Antibody side chains at a mixed surface of a DUF3850 protein

How can an antibody cover nonpolar side chains without stranding the charges and backbone groups between them? A polar group that loses its water generally needs another partner. This site on the DUF3850 domain-containing protein from Paenibacillus poses that problem, mixing valines and tyrosines with acidic and basic residues.

Target sequence: MTTHELKIHPKYFSAVVTGIKTFEVRKKDQDYKVGDVLLLKEFDPVTNKYTGGYVGREVTYIFDEQPFVPEGYVIMAIEPA

Starting antibody Fv: VH: QVQLVQSGAEVKKPGSSVKVSCKASGGTINTGRVNWVRQAPGQGLEWMGGIYLLYGRTNYAQKFQGRVTITADKSTSTAYMELSSLRSEDTAVYYCARKVRTGGGTNQLKEVWGQGTTVTVSS VL: QSVLTQPPSASGTPGQRVTISCSGSSSKGRGYIVNWYQQLPGTAPKLLIYDNKVRASGVPDRFSGSKSGTSASLAISGLQSEDEADYYCAAFDFILRTKVFGGGIKLTVL

The two are predicted to dock like this:
């Protein structure tokens, strides 16, 4: 089981923190598995800096079936740790 | 709404094993995570480990590594916790728990806990 | 292994605001997320707060959580007699992917 440290832009960070956004869409540049942790670090692209905000989420489901998900991408259901 | 129903109380001798069951009912979800937490008499809560029901992936507290085995039966939405080489200090109430989303608006969460299973280890 | 420290007891009177503390760090000095639980005598624990400050479903807004650095707090405003219970903090260690409970604190309402 792995912890994945990922950037997340402020709009999506807010949605994840409030619980409105219960999923993540990512390139398969890492080997994501159910039970892994996403450490989502808020990164402001305007200032080009991390804000210091972060949230942890557990991956509970993985969906990457074509044609519904483009090749090289994954959709992950996420839950608070 | 989801409920967790645990197996009944057990009395065990030192050196034996116990297997506690935790059945989800009132829901159709065979996904998510079940956690196991115990509480010795007069003591605090202690996390033992958990399992993701869909794929059976587990993680354990280091203290219990090698003595605890958590499994699931996907067809019945039932998780099991087995603790081996029992000692008197393993006397506790054992709980299973999981997060559920409530149906009342935005993504609000609660935890559903089983009723607890008392395991007594005595010679 | 991470250790969470809570004072063993606290007290307050009806109507007061009380603050219950929890302190500790992860095994690697990294940040962590704190949950708060209430346990009434003879019952299973109940989740009050998750993600440091988010109230669980059905929890009154007089319960609030906060976190600053390695210290977390649960505040209870408008204290009521039914708030007399044990309160546990819990942390999820992102590096070890493990959960740790604090020792608990008994809140007495006088």
């Amino acid at each position: 089981m792995t912890t994945h440290e990922l950037k997340i832009h402020p709009k999506y960070f807010s949605a994840v923190v409030t619980g409105i956004k219960t999923f993540e869409v990512r390139k398969k540049d890492q080997d994501y598995k159910v039970g892994d942790v996403l450490l989502l670090k808020e990164f402001d692209p305007v200032t080009n800096k991390y804000t210091g905000g972060y949230v942890g989420r557990e991956v509970t489901y993985i969906f990457d079936e074509q044609p519904f998900v483009p090749e090289g991408y994954v959709i992950m259901a996420i839950e608070p740790a | 709404q989801v409920q967790l129903v645990q197996s009944g109380a057990e009395v065990k001798k030192p050196g034996s094993s116990v297997k506690v069951s935790c059945k989800a009912s009132g829901g159709t979800i065979n996904t998510g995570r079940v956690n196991w937490v115990r509480q010795a008499p007069g003591q605090g809560l202690e996390w033992m480990g958990g399992i993701y029901l869909l794929y059976g992936r587990t993680n354990y507290a280091q203290k219990f590594q090698g003595r605890v085995t958590i499994t699931a039966d996907k067809s019945t939405s039932t998780a099991y916790m087995e603790l081996s080489s029992l000692r008197s200090e393993d006397t506790a109430v054992y709980y299973c728990a999981r997060k559920v989303r409530t149906g009342g608006g935005t993504n609000q969460l609660k935890e559903v806990w089983g009723q607890g299973t008392t395991v007594t280890v005595s010679s | 292994q991470s250790v969470l420290t809570q004072p063993p007891s606290a007290s307050g009177t009806p109507g007061q605001r009380v603050t219950i503390s929890c302190s500790g760090s992860s095994s690697k000095g990294r940040g962590y997320i704190v949950n708060w639980y209430q346990q009434l005598p003879g019952t299973a624990p109940k989740l009050l707060i998750y993600d440091n400050k988010v109230r669980a479903s059905g929890v009154p807004d007089r319960f609030s959580g906060s976190k600053s650095g390695t210290s977390a707090s649960l505040a209870i405003s408008g204290l009521q007699s039914e708030d007399e219970a044990d309160y546990y903090c819990a942390a999820f260690d992102f590096i070890l992917r493990t959960k740790v409970f604090g020792g608990g604190i008994k809140l007495t309402v006088l």

All structures and binding effects described here are inferred by computation, and none is observed experimentally. Numbering runs sequentially along each chain, and residues without a heavy-chain or light-chain label belong to the target.

1. What follows from heavy-chain N30S and K99W? In the starting baseline, the asparagine has no steady partner and the lysine rests against Pro80. Result: Predicted affinity rises, and both swaps enter the baseline. The serine makes no lasting contact, while the tryptophan lies against Pro80 and hydrogen-bonds to its backbone. Heavy-chain Gln108 and light-chain Tyr50 gain bonds to the backbones of Thr18 and Val17. The tryptophan is the likelier contributor, although this variant cannot separate the swaps.

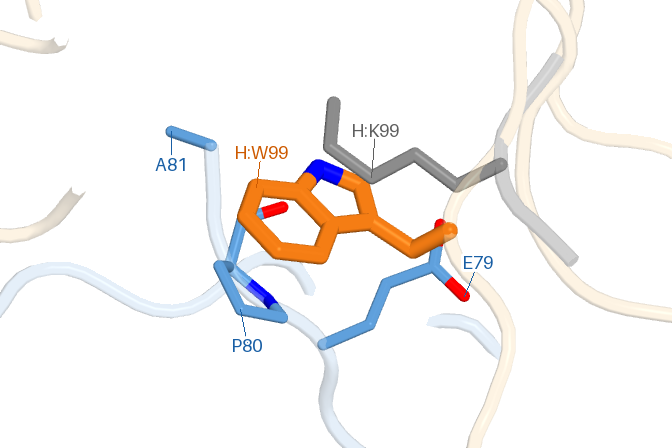
Heavy-chain K99W beside Glu79, Pro80 and Ala81, with the old side chain gray, the new one orange and target residues blue. Dashes in these pictures mark polar contacts in a single prediction; the text counts only contacts that most of the models share.

2. What about heavy-chain G32P with T106A? The glycine only grazes Thr60 and Glu79, as the threonine does Thr18 and Ile20. Result: Predicted affinity falls, so the baseline stands. Proline presses against Glu79 and alanine stays peripheral. Heavy-chain Arg101 gains a salt bridge to Glu79, but heavy-chain Tyr52 loses its hydrogen bond to Glu58. The rigid proline may disturb neighboring loops.

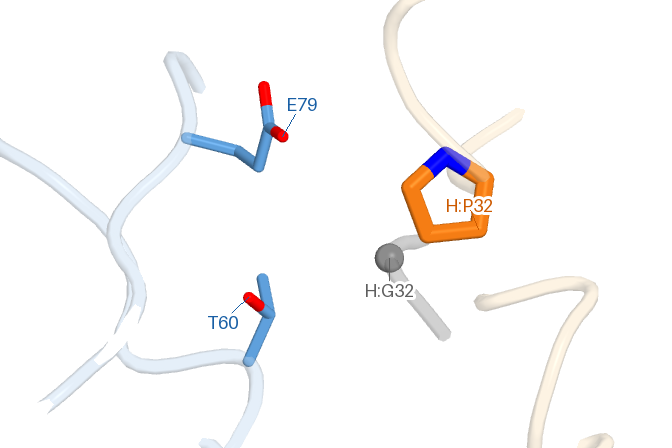
Heavy-chain G32P with Thr60 and Glu79.

3. How do heavy-chain Q108V and light-chain R97Q fare? The original glutamine shares a backbone hydrogen bond with Thr18. The arginine touches Met1, Thr2 and Val37 and bonds to the backbones of Thr2 and Gly35. Result: Predicted affinity holds about level, and neither swap is kept. Valine meets Gly19 but lacks the Thr18 bond, while the new glutamine trades the Gly35 bond for one to Thr3. Gains and losses may cancel.

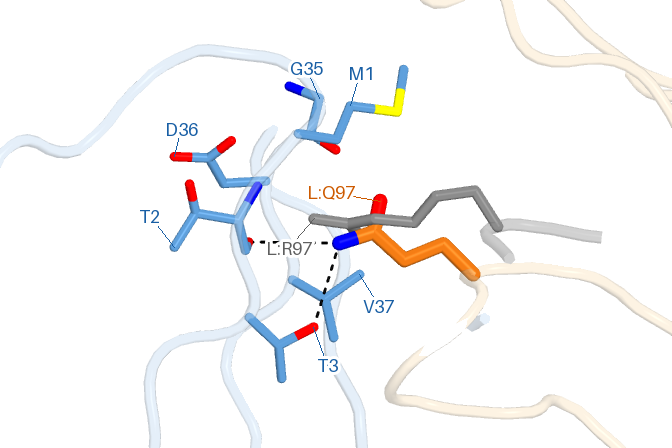
Light-chain R97Q among Met1, Thr2, Thr3, Gly35 and Val37.

4. What happens with heavy-chain L54W and light-chain D51Q? The leucine contacts Tyr61, and the aspartate touches Val55 and forms a salt bridge with target Arg57. Result: The pair is set aside because predicted affinity falls. The antibody shifts, tryptophan finds no steady partner, and glutamine reaches Val17 and the Tyr54 backbone. Either the added bulk or the lost charge pair could be responsible.

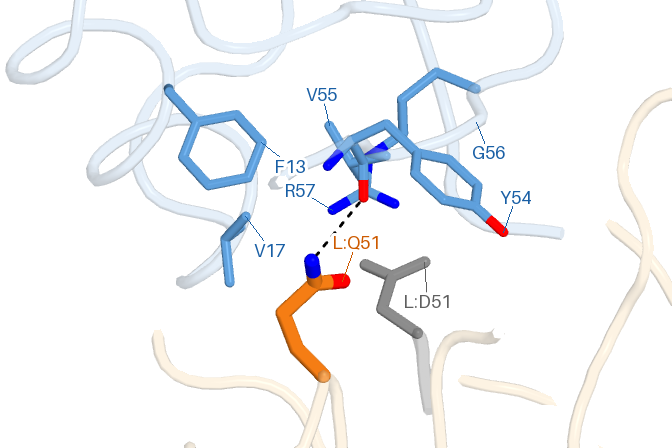
Light-chain D51Q near target Val17, Tyr54, Val55 and Arg57.

5. What if heavy-chain Y55W accompanies light-chain D51I? The tyrosine sits on Val34, and the aspartate pairs with target Arg57. Result: Predicted affinity falls sharply, and the baseline stays. No reliable bound arrangement emerges, so the new contacts are unknown. Leaving the arginine unpaired would fit both swaps of this aspartate, but each comes with a tryptophan elsewhere.

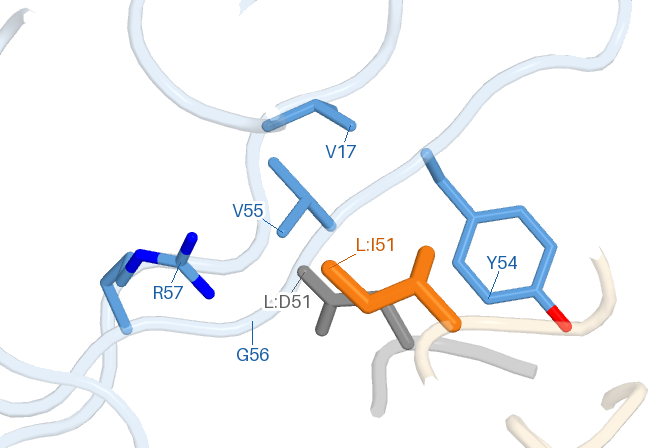
Light-chain D51I with target Val17, Val55 and Arg57.

6. What does heavy-chain W99L do alone? The tryptophan, in CDR-H3, covers Pro80 and bonds to its backbone. Result: Predicted affinity falls steeply, so tryptophan remains. Leucine still touches Pro80, but its side chain cannot donate a hydrogen bond, and the antibody's bonds to Thr18 and Val17 also vanish. Nonpolar contact alone appears insufficient here.

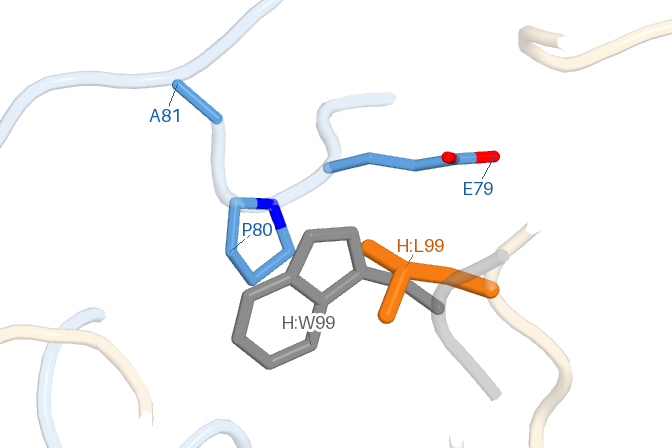
Heavy-chain W99L beside Glu79, Pro80 and Ala81.

7. How does light-chain R97H compare? This CDR-L3 arginine lies against Met1, Thr2 and Val37, bonding to the Thr2 and Gly35 backbones. Result: Histidine joins the baseline as predicted affinity rises. It preserves the packing, adds Asp36 and hydrogen-bonds to Thr3 instead. Glutamine also reaches Thr3 in variant 3 without a net gain, so the compact ring may matter, though that variant's second swap clouds the comparison.

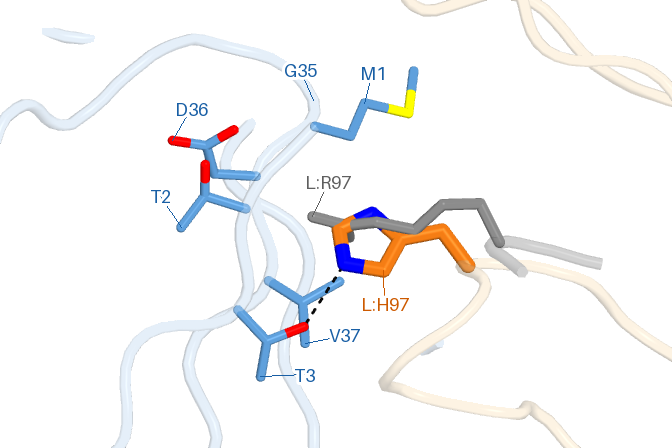
Light-chain R97H among Met1, Thr2, Thr3, Asp36 and Val37.

8. What comes of heavy-chain R33K and Y52I? The arginine pairs with Glu58 and makes a backbone hydrogen bond to Glu79. The tyrosine touches Met1, Val34, Gly35 and Glu58, hydrogen-bonding to the last two. Result: Predicted affinity rises, and both swaps carry forward. Lysine keeps the arginine's interactions and also lies against Glu58. Isoleucine fits against Val34, Glu58 and Thr60, while heavy-chain Tyr55 reaches Tyr61. Closer packing by the pair plausibly outweighs the lost hydrogen bonds.

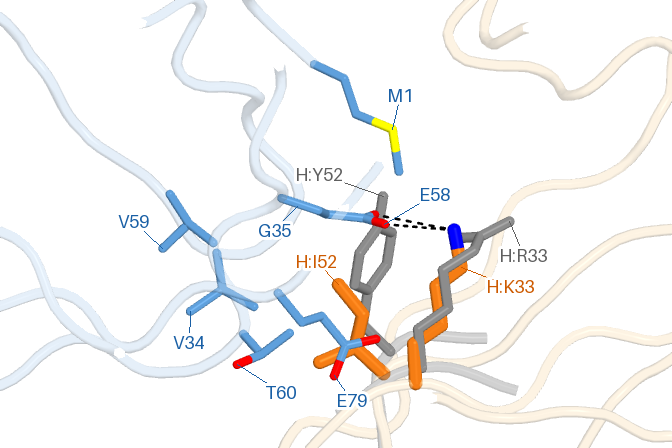
Heavy-chain Y52I and R33K with Val34, Glu58, Thr60 and Glu79.

9. What is the effect of heavy-chain W99G? The tryptophan now spans Glu79 and Pro80, still bonded to the proline's backbone. Result: Predicted affinity falls a long way, and the swap is dropped. Glycine makes no steady contact, and the antibody's backbone bonds to Glu79 and Thr18 disappear. The large ring probably helps hold its neighbors in place.

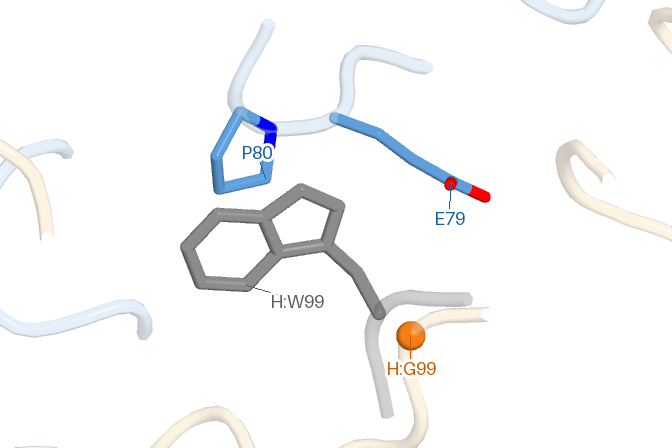
Heavy-chain W99G beside Glu79 and Pro80.

10. Where does light-chain G31L lead? This CDR-L1 glycine just brushes Tyr54. Result: Predicted affinity barely moves, and glycine stays. Leucine settles against Leu39 and Tyr54, but the contacts do not explain why this brings no benefit.

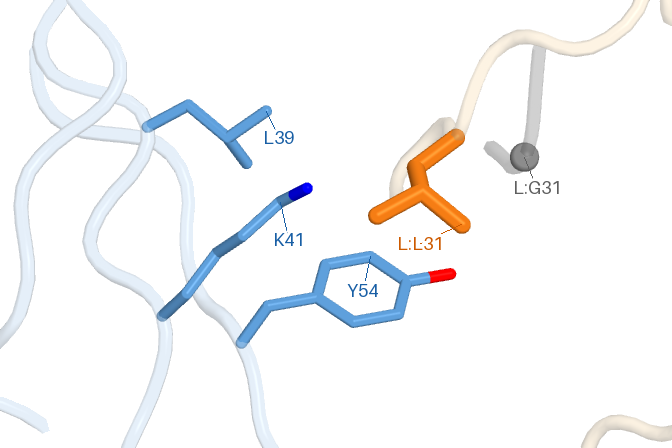
Light-chain G31L near Leu39, Lys41 and Tyr54.

11. What about heavy-chain L109Y with light-chain Y32F? The leucine contacts Thr18, Gly19 and Pro80, and the original tyrosine bonds through its backbone to Tyr54. Result: With predicted affinity essentially unchanged, the baseline stands. The new tyrosine retains Gly19 and Pro80, and phenylalanine retains the backbone bond, which needs no hydroxyl. Both seem to preserve the main interactions.

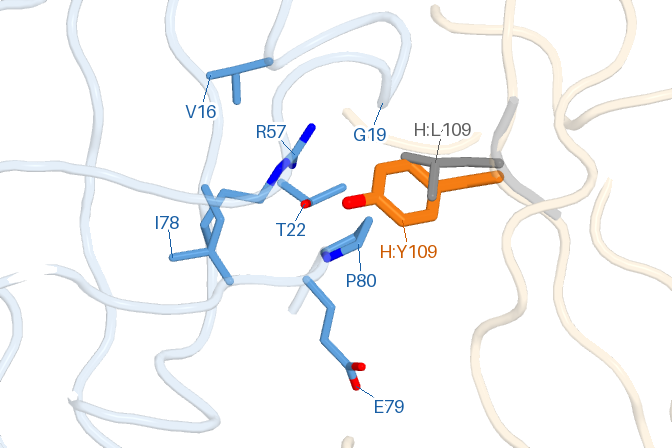
Heavy-chain L109Y among Gly19, Thr22, Glu79 and Pro80.

12. How does heavy-chain N107Y fare? The asparagine only skims Thr18. Result: Predicted affinity stays about the same, and the swap is not adopted. Tyrosine leans on Thr18 while heavy-chain Leu109 lets go of it, so one contact may simply replace another.

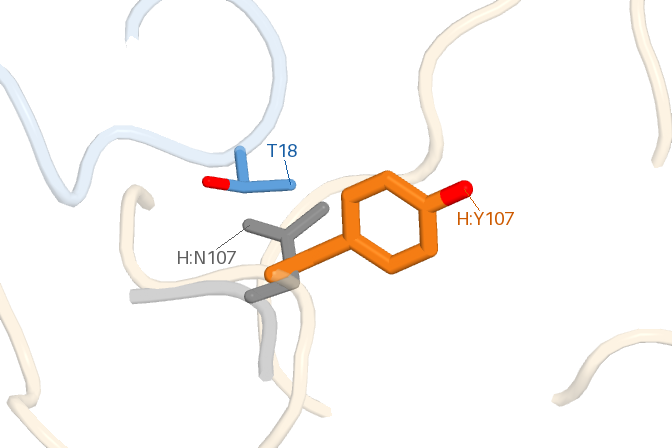
Heavy-chain N107Y next to Thr18.

13. What follows from heavy-chain K33R and I52K? The baseline lysine engages Glu58 and Glu79, and the isoleucine touches Val34, Glu58 and Thr60. Result: Predicted affinity falls, and neither is kept. The new lysine forms salt bridges with both glutamates, while arginine bonds to the Ala81 backbone. The antibody shifts, losing contacts with Tyr61 and a bond to Val34. The new charge pairs apparently fail to repay that disruption of CDR-H2.

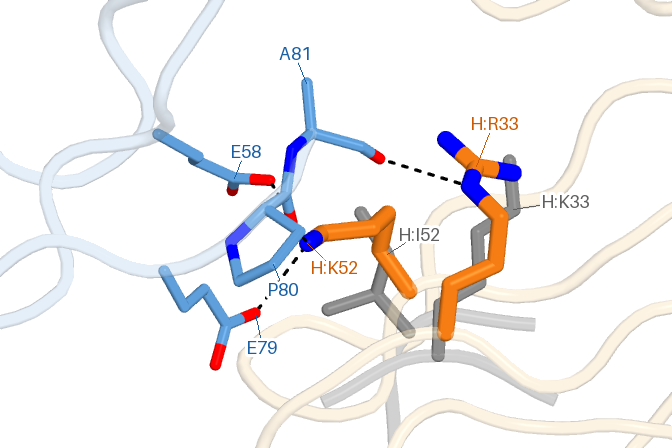
Heavy-chain I52K and K33R near Glu58, Glu79, Pro80 and Ala81, with the old binder laid onto the new pose.

14. What does heavy-chain W99K do in this baseline? It restores the starting residue where tryptophan contacts Glu79 and Pro80. Result: Tryptophan stays, since predicted affinity falls. Lysine touches both residues but lacks the Pro80 hydrogen bond, and the backbone bonds to Glu79 and Thr18 are lost. Its long chain and positive charge near Glu79 may explain a milder loss than with leucine or glycine.

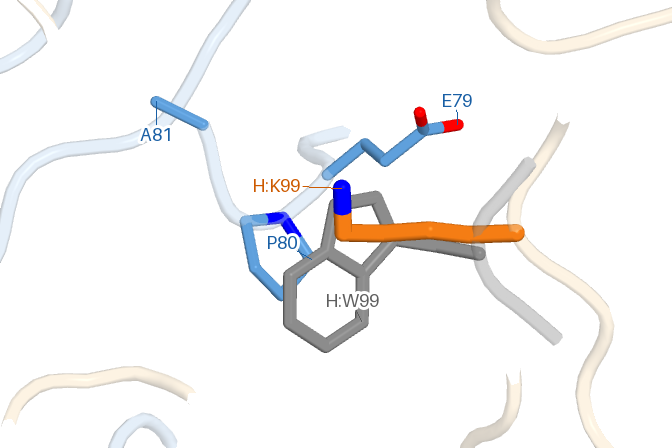
Heavy-chain W99K beside Glu79, Pro80 and Ala81.

15. What happens with heavy-chain W99E and light-chain R30N? The tryptophan rests on Glu79 and Pro80, and the arginine forms a salt bridge with Glu5. Result: Predicted affinity falls heavily, leaving the baseline intact. The new glutamate puts negative charge beside Glu79, and asparagine scarcely reaches Glu5. Repulsion, the missing ring and the lost salt bridge could all contribute.

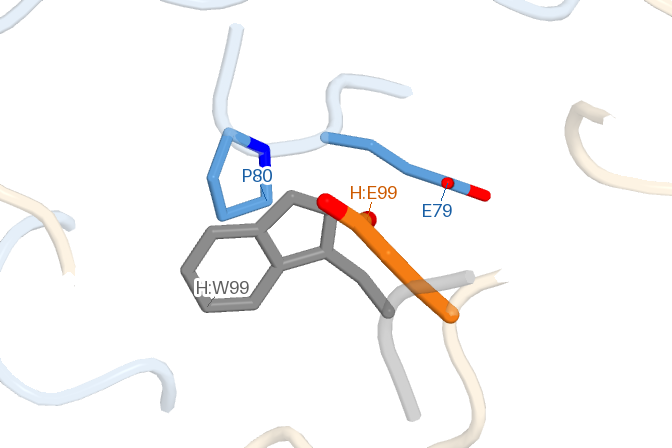
Heavy-chain W99E beside Glu79 and Pro80.

The best design overall is variant 8, with predicted affinity far above the start and a confidently modelled interface. It carries heavy-chain N30S, R33K, Y52I and K99W, plus light-chain R97H.

Final sequence: VH: QVQLVQSGAEVKKPGSSVKVSCKASGGTISTGKVNWVRQAPGQGLEWMGGIILLYGRTNYAQKFQGRVTITADKSTSTAYMELSSLRSEDTAVYYCARWVRTGGGTNQLKEVWGQGTTVTVSS VL: QSVLTQPPSASGTPGQRVTISCSGSSSKGRGYIVNWYQQLPGTAPKLLIYDNKVRASGVPDRFSGSKSGTSASLAISGLQSEDEADYYCAAFDFILHTKVFGGGIKLTVL

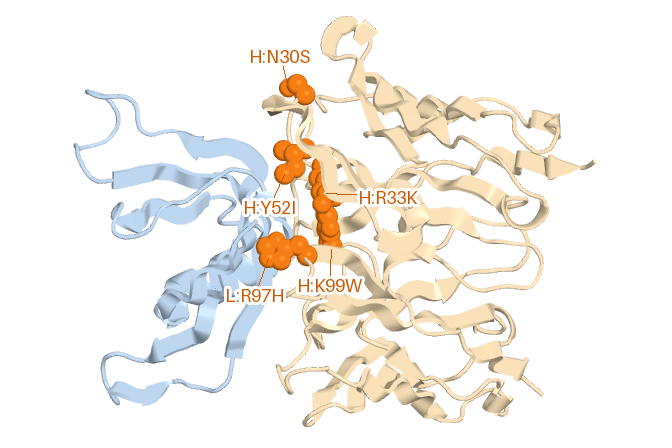
The final complex, with the target pale blue, the binder pale orange and side chains that differ from the start as orange spheres.

What, then, does this target want? The predictions most clearly favor tryptophan at heavy-chain position 99, where a broad ring covers Glu79 and Pro80 and donates a hydrogen bond to the backbone. They also favor compact, polar light-chain His97 beside Thr3 and, as a pair, positive heavy-chain Lys33 at Glu58 with nonpolar heavy-chain Ile52 against Val34 and Thr60. Less directly, they support keeping acidic light-chain Asp51 opposite target Arg57, and heavy-chain Leu54 and Tyr55 over Tyr61 and Val34.

The predictions disfavor tiny, aliphatic or charged replacements for heavy-chain Trp99. Paired swaps also caution against heavy-chain proline at 32, lysine at 52 and tryptophan at 54 or 55. Extra packing at lightly engaged positions, such as light-chain 31 and heavy-chain 107, brings no clear predicted gain.